Q: What catches the eye on this target is an exposed phenylalanine in a helix, with other greasy side chains and several acids nearby. An antibody Fv sits over it. Here are the sequences.
Target, a carrier domain-containing protein from Pseudomonadota: MNETIRDLLAKFGALPVTMDQIADDADLYAAGLSSFASVQLMLGIEDAFDIEFPDNLLNRKSFASIVAIEKTVGMILDSRKVA
Starting antibody, HC then LC: VH: QVQLVESGGGVVQPGRSLRLSCAASGFTLSNHFMHWIRQSPGKGLEWVAIIWSILDFKYYADSVKGRFTISRDNSKNTLYLQMNSLRAEDTAVYYCAKSNRGRFYLLFVLHVWGQGTTVTVSS VL: DIQMTQSPSTLSTSVGDRVTITCRASQSIYTRLAWYQQKPGKAPKLLIYKASIRGSGVPSRFSGSGSGTEFTLTISSLQPDDFATYYCQQSRSPPTFGQGTKLEIK
How does the antibody meet that phenylalanine?

A: It is F36, and in the starting model HC F57 and HC Y59 from CDR-H2 and LC P94 from CDR-L3 all pack against it. HC F104 in CDR-H3 covers V39, M42, L43 and L58, while arginines on both chains face acids. Residues without a chain label are the target's, and numbering simply runs along each chain. Structures and binding effects alike are computed, not measured, and may be mistaken.

Q: Take CDR-H3 first. What does HC Y105R do?

A: HC Y105 makes only slight contact with L43. The change is predicted to bind more weakly, so the parent sequence stays as it is. The model doesn't place R105 reliably. A likely reason is that a charged side chain gains little beside a leucine.

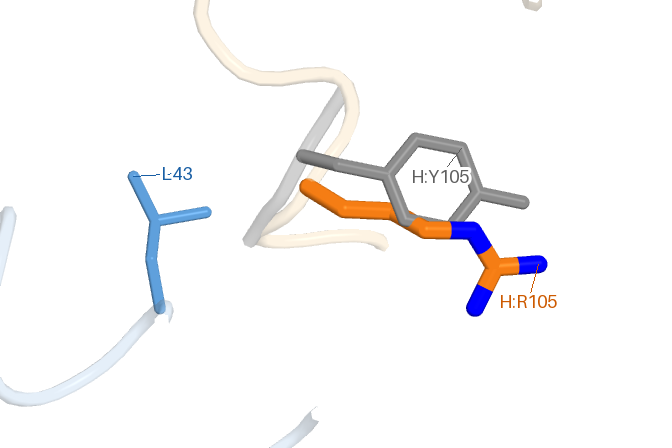
HC Y105R near L43, with the variant laid onto the earlier pose: old side chain gray, new one orange, target blue. These views use one predicted model apiece and draw its polar contacts as dashes; the text counts only contacts that most of the models share.

Q: The next step is HC F104H. What is at stake there?

A: HC F104 packs on V39, M42, L43, E46 and L58, and its backbone hydrogen-bonds to E46. The histidine underperforms in silico, and the parent sequence is kept. H104 has no dependable modelled position. Histidine is more polar than phenylalanine, which probably suits this largely greasy patch less well.

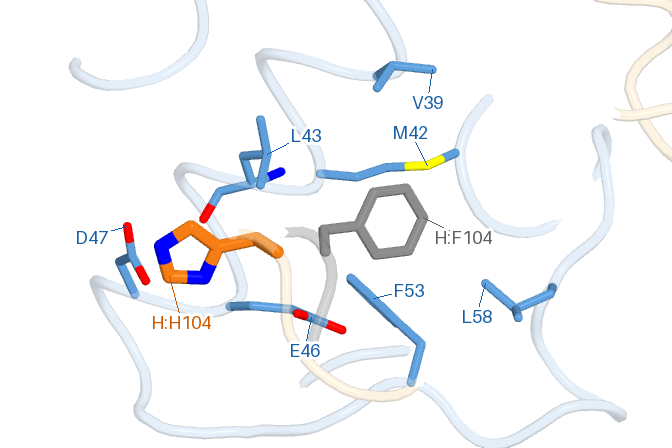
HC F104H, laid onto the earlier pose, with V39, M42, L43, E46, D47, F53 and L58.

Q: Now two changes together: HC Y59M in CDR-H2 and LC R92T in CDR-L3.

A: HC Y59 packs on F36, and LC R92 just grazes Q40. Predicted binding is essentially unchanged, and the pair is not carried forward. M59 still packs on F36, while T92 lightly touches L43. Elsewhere LC R32 gains contacts with L43, but HC F57 loses F36 and HC L107 loses L43. Methionine is also greasy enough for F36, which may be why little shifts, though the two changes aren't separated.

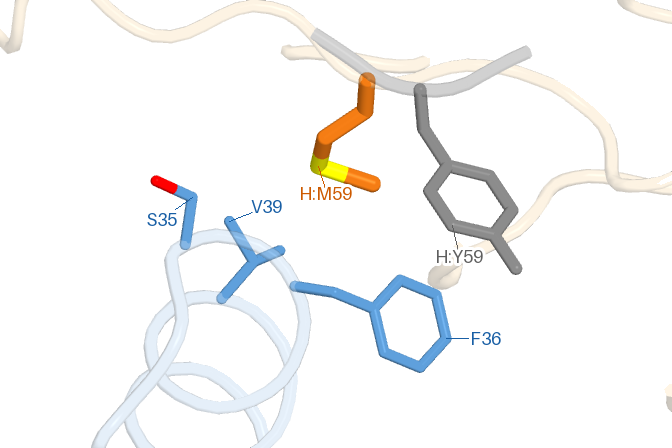
HC Y59M with S35, F36 and V39.

Q: What if the same tyrosine becomes arginine, HC Y59R?

A: That removes the aromatic ring resting on F36. The variant ranks far lower in the predictions, and the parent sequence stands. R59 can't be placed with confidence. Charge is the plausible problem: methionine is tolerated here, in company with LC R92T, and it is uncharged.

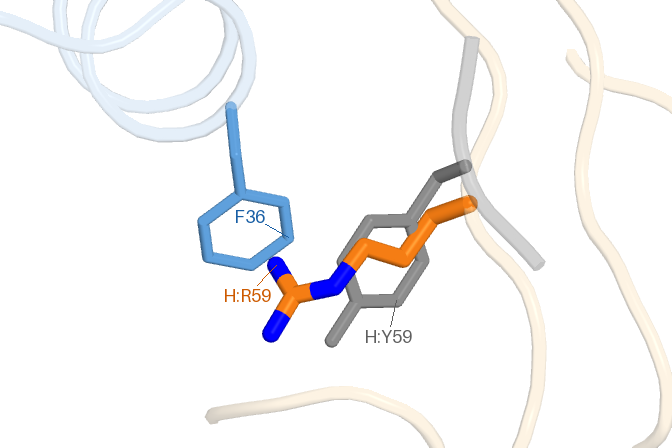
HC Y59R with F36.

Q: HC I54 is also in CDR-H2. What does I54W do?

A: HC I54 packs on L58. With tryptophan there, predicted binding is greatly reduced, so isoleucine remains. The model gives no trustworthy placement for W54. Tryptophan is greasy too, so its much larger size is the likelier difficulty.

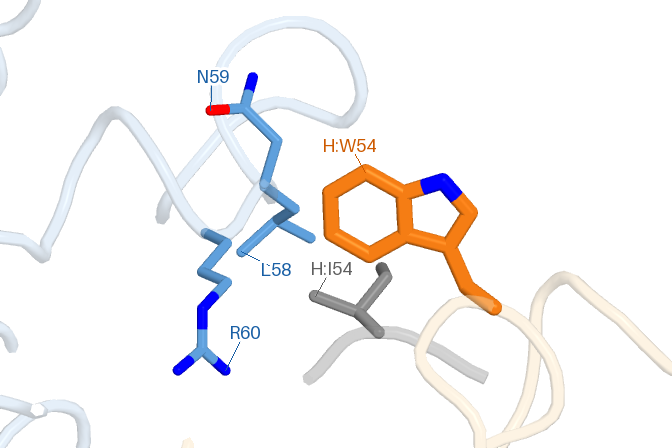
HC I54W, laid onto the earlier pose, with L58, N59 and R60.

Q: Back to CDR-H3 for another pair, HC G102Y with HC Y105K.

A: HC G102 lies close to E52 with little real contact, and HC Y105 is similarly light on L43. The pair is predicted to bind more weakly and is dropped. Neither new side chain has a reliable position. Lysine at 105 repeats the charge-beside-leucine problem suggested for arginine, but G102Y may contribute as well, and this step can't divide the blame.

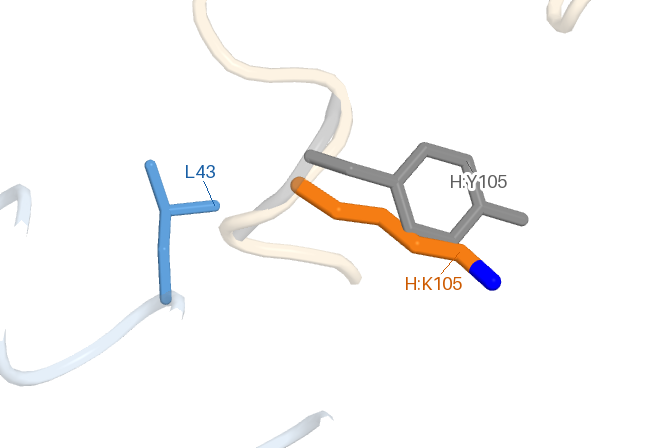
HC Y105K, laid onto the earlier pose, with L43.

Q: And HC L55W?

A: HC L55, in CDR-H2, packs on M42 and R60. The tryptophan version ranks lower in the predictions, and leucine stays. W55 is left without a confident placement. Its bulk may be more than this spot can take.

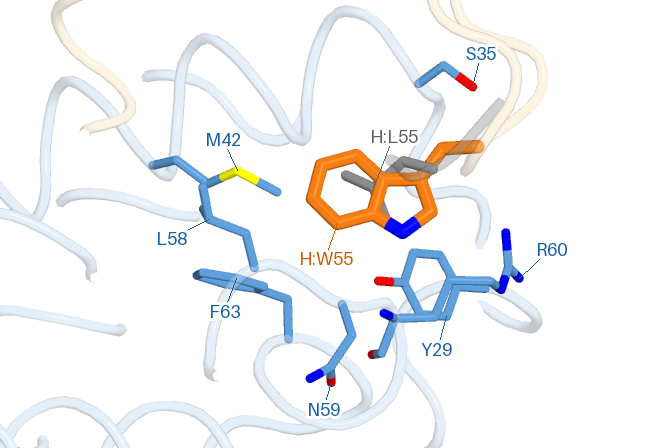
HC L55W with Y29, S35, M42, L58, N59, R60 and F63.

Q: HC R101K keeps the positive charge in CDR-H3. Does that matter?

A: HC R101 forms a salt bridge with D55. The lysine version outperforms the parent sequence in silico, so K101 is carried forward. Oddly, K101 makes only faint contact with D55 in the new model. The contacts therefore don't explain the gain.

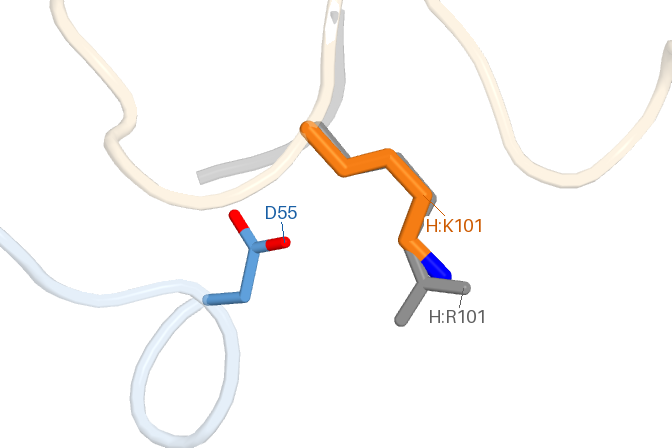
HC R101K with D55, the old binder laid onto the new pose.

Q: With K101 in the parent sequence, what about HC L107N?

A: HC L107, in CDR-H3, packs on L43. The change is predicted to bind much more weakly, and it is not kept. N107 loses L43 and merely brushes L58, even though HC F104 gains packing on E46 and HC F108 on V39. Swapping a greasy side chain for a polar one beside L43 is the probable cost.

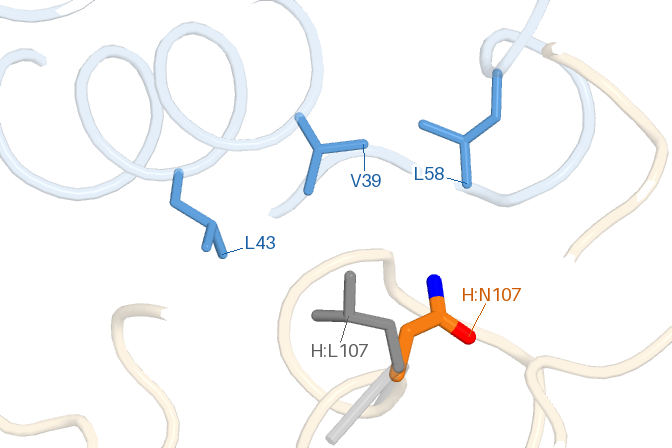
HC L107N with V39, L43 and L58.

Q: HC R103 is another arginine facing acids. How does R103Y fare?

A: In the current parent sequence, HC R103 packs on E52 and P54 and forms a salt bridge with E52. Replacing it gives improved predicted binding, so Y103 joins K101 in the parent sequence. The tyrosine gives up the salt bridge but still packs on E52 and P54, and HC I54 regains its packing on L58. An aromatic ring may simply suit the proline better.

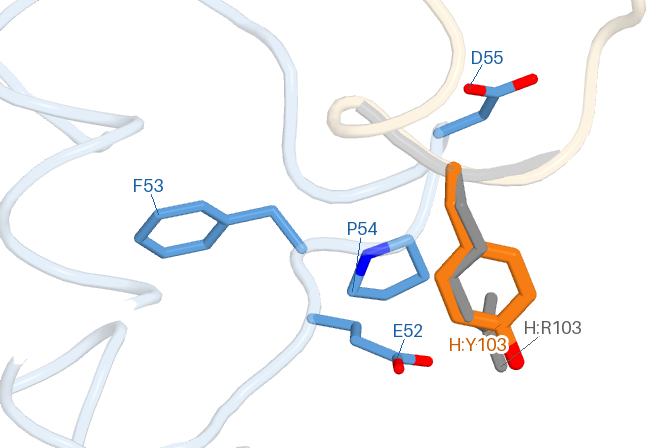
HC R103Y with E52, F53, P54 and D55.

Q: Next, one change on each chain: HC F104L and LC R32I.

A: HC F104 now packs on V39, M42, L43, F53 and L58, with a backbone-to-backbone hydrogen bond to F53. LC R32, in CDR-L1, forms salt bridges with E46 and D47, packs on L43 and hydrogen-bonds to its backbone. Together the changes rank far lower in the predictions, and neither is kept. L104 loses only V39 from that set, whereas I32 is left just touching L43. Losing the positive charge beside two acids could account for much of this, but the pair can't prove it.

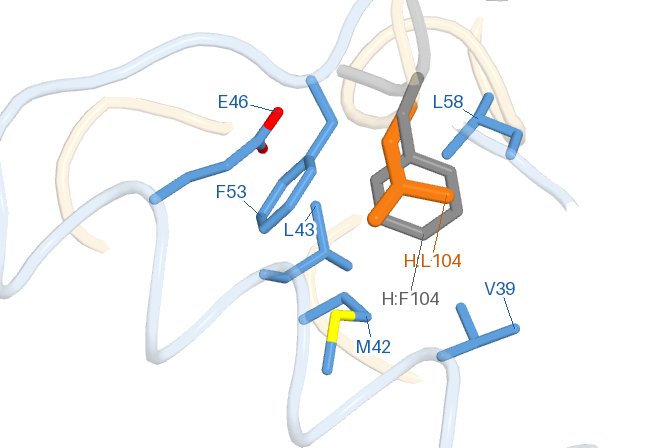
HC F104L with V39, M42, L43, E46, F53 and L58.

Q: Then LC R32N together with LC S93Y?

A: LC R32 has the contacts just described, and LC S93 sits lightly by Q40. The pair underperforms in silico, and the parent sequence is unchanged. N32 scarcely reaches D47, and Y93 adds little at Q40. HC F104 also loses F53, and LC K50 loses a salt bridge with E52. Asparagine is neutral, so lost charge is again a fair suspicion, with S93Y a possible contributor.

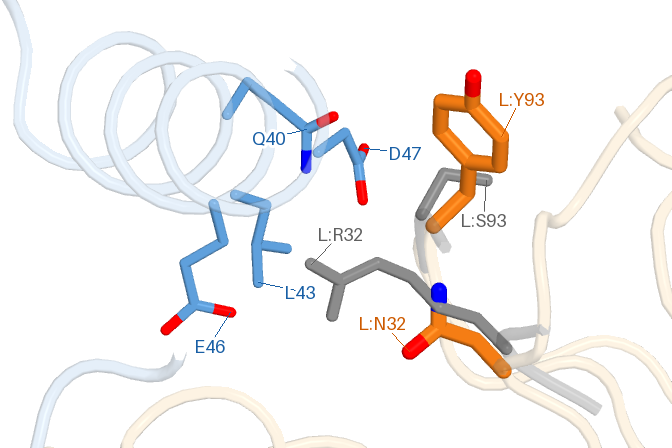
LC R32N and LC S93Y with Q40, L43, E46 and D47.

Q: What does LC R32Y show on its own?

A: It tests the same arginine without a partner change. Predicted binding is sharply reduced, and R32 stays. Y32 still packs on L43 and hydrogen-bonds to E46 and D47, yet the salt bridges are gone. That fits a need for positive charge here, although HC I54 also loses L58 and HC F104 loses F53.

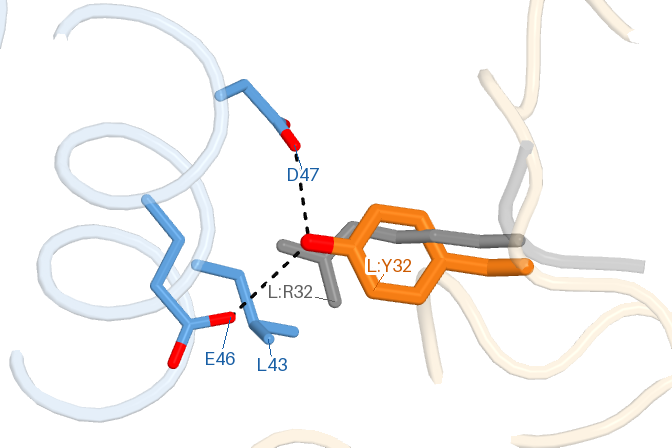
LC R32Y with L43, E46 and D47.

Q: HC K101R restores the original arginine, now beside Y103. Does it help?

A: HC K101 has only slight contact with D55. The arginine is predicted to bind more weakly, so lysine remains. R101 does pack on D55 and form a salt bridge with it, while HC F104 loses F53. The visible gain at D55 doesn't explain the lower rank.

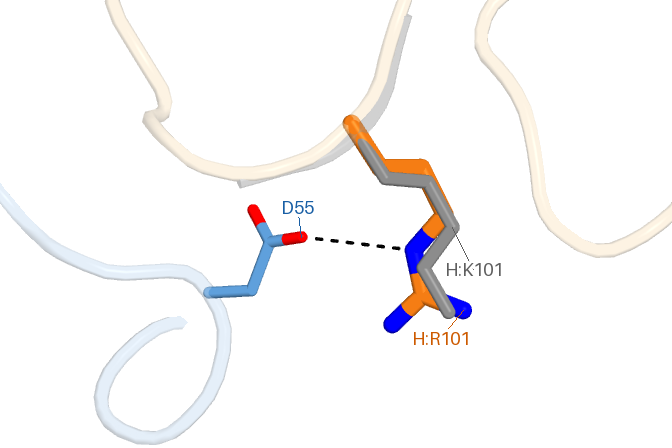
HC K101R with D55.

Q: Now a CDR-H2 pair, HC L55F and HC F57L.

A: HC L55 packs on R60, and its backbone hydrogen-bonds to S35. HC F57 packs on S35, F36 and V39. The pair ranks higher in the predictions and enters the parent sequence. F55 keeps the backbone bond and packs on Y29, S35, M42 and R60, while L57 holds all of F57's contacts. The wider reach of the phenylalanine may help, but the two changes are not tested apart.

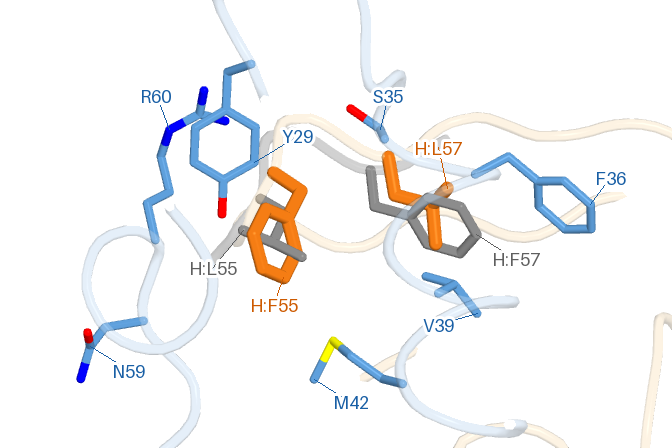
HC L55F and HC F57L with Y29, S35, F36, V39, M42, N59 and R60.

Q: Which sequence comes out best overall?

A: The one carrying HC K101, Y103, F55 and L57. It is predicted to bind far more tightly than the starting antibody.
Best design, HC then LC: VH: QVQLVESGGGVVQPGRSLRLSCAASGFTLSNHFMHWIRQSPGKGLEWVAIIWSIFDLKYYADSVKGRFTISRDNSKNTLYLQMNSLRAEDTAVYYCAKSNKGYFYLLFVLHVWGQGTTVTVSS VL: DIQMTQSPSTLSTSVGDRVTITCRASQSIYTRLAWYQQKPGKAPKLLIYKASIRGSGVPSRFSGSGSGTEFTLTISSLQPDDFATYYCQQSRSPPTFGQGTKLEIK

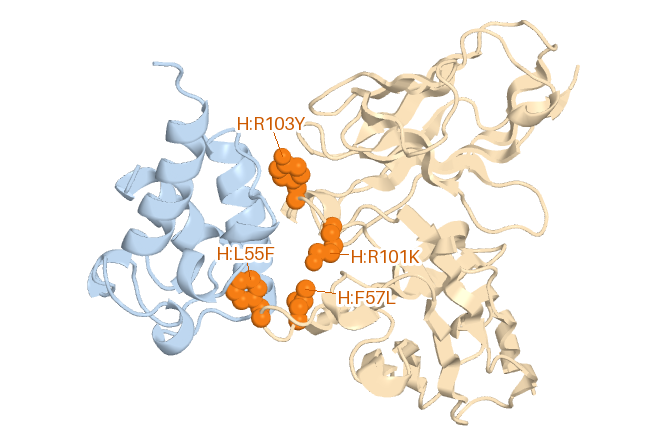
The whole final complex, target pale blue and binder pale orange, with side chains that differ from the start as orange spheres.

Q: So what does this target want from a binder?

A: The predictions favor greasy side chains over the helix surface and positive charge beside the acids. HC 104 looks best as phenylalanine, over V39, M42, L43 and L58: histidine does worse, and leucine fails alongside the loss of LC R32. HC 107 should stay greasy against L43. At HC 59, tyrosine serves F36 and methionine seems tolerated, but arginine does not.

Size matters in CDR-H2. Isoleucine suits HC 54 against L58, and tryptophan is best avoided at both 54 and 55. Phenylalanine at 55 with leucine at 57 is favored as a pair.

LC 32 wants arginine near E46 and D47: every neutral replacement ranks lower, including tyrosine on its own. Positive charge isn't welcome everywhere, though. HC 103 prefers tyrosine by E52 and P54, and HC 105 does worse with arginine, or with lysine when G102Y comes too. At HC 101, lysine beats arginine in both backgrounds, for reasons the contacts leave open.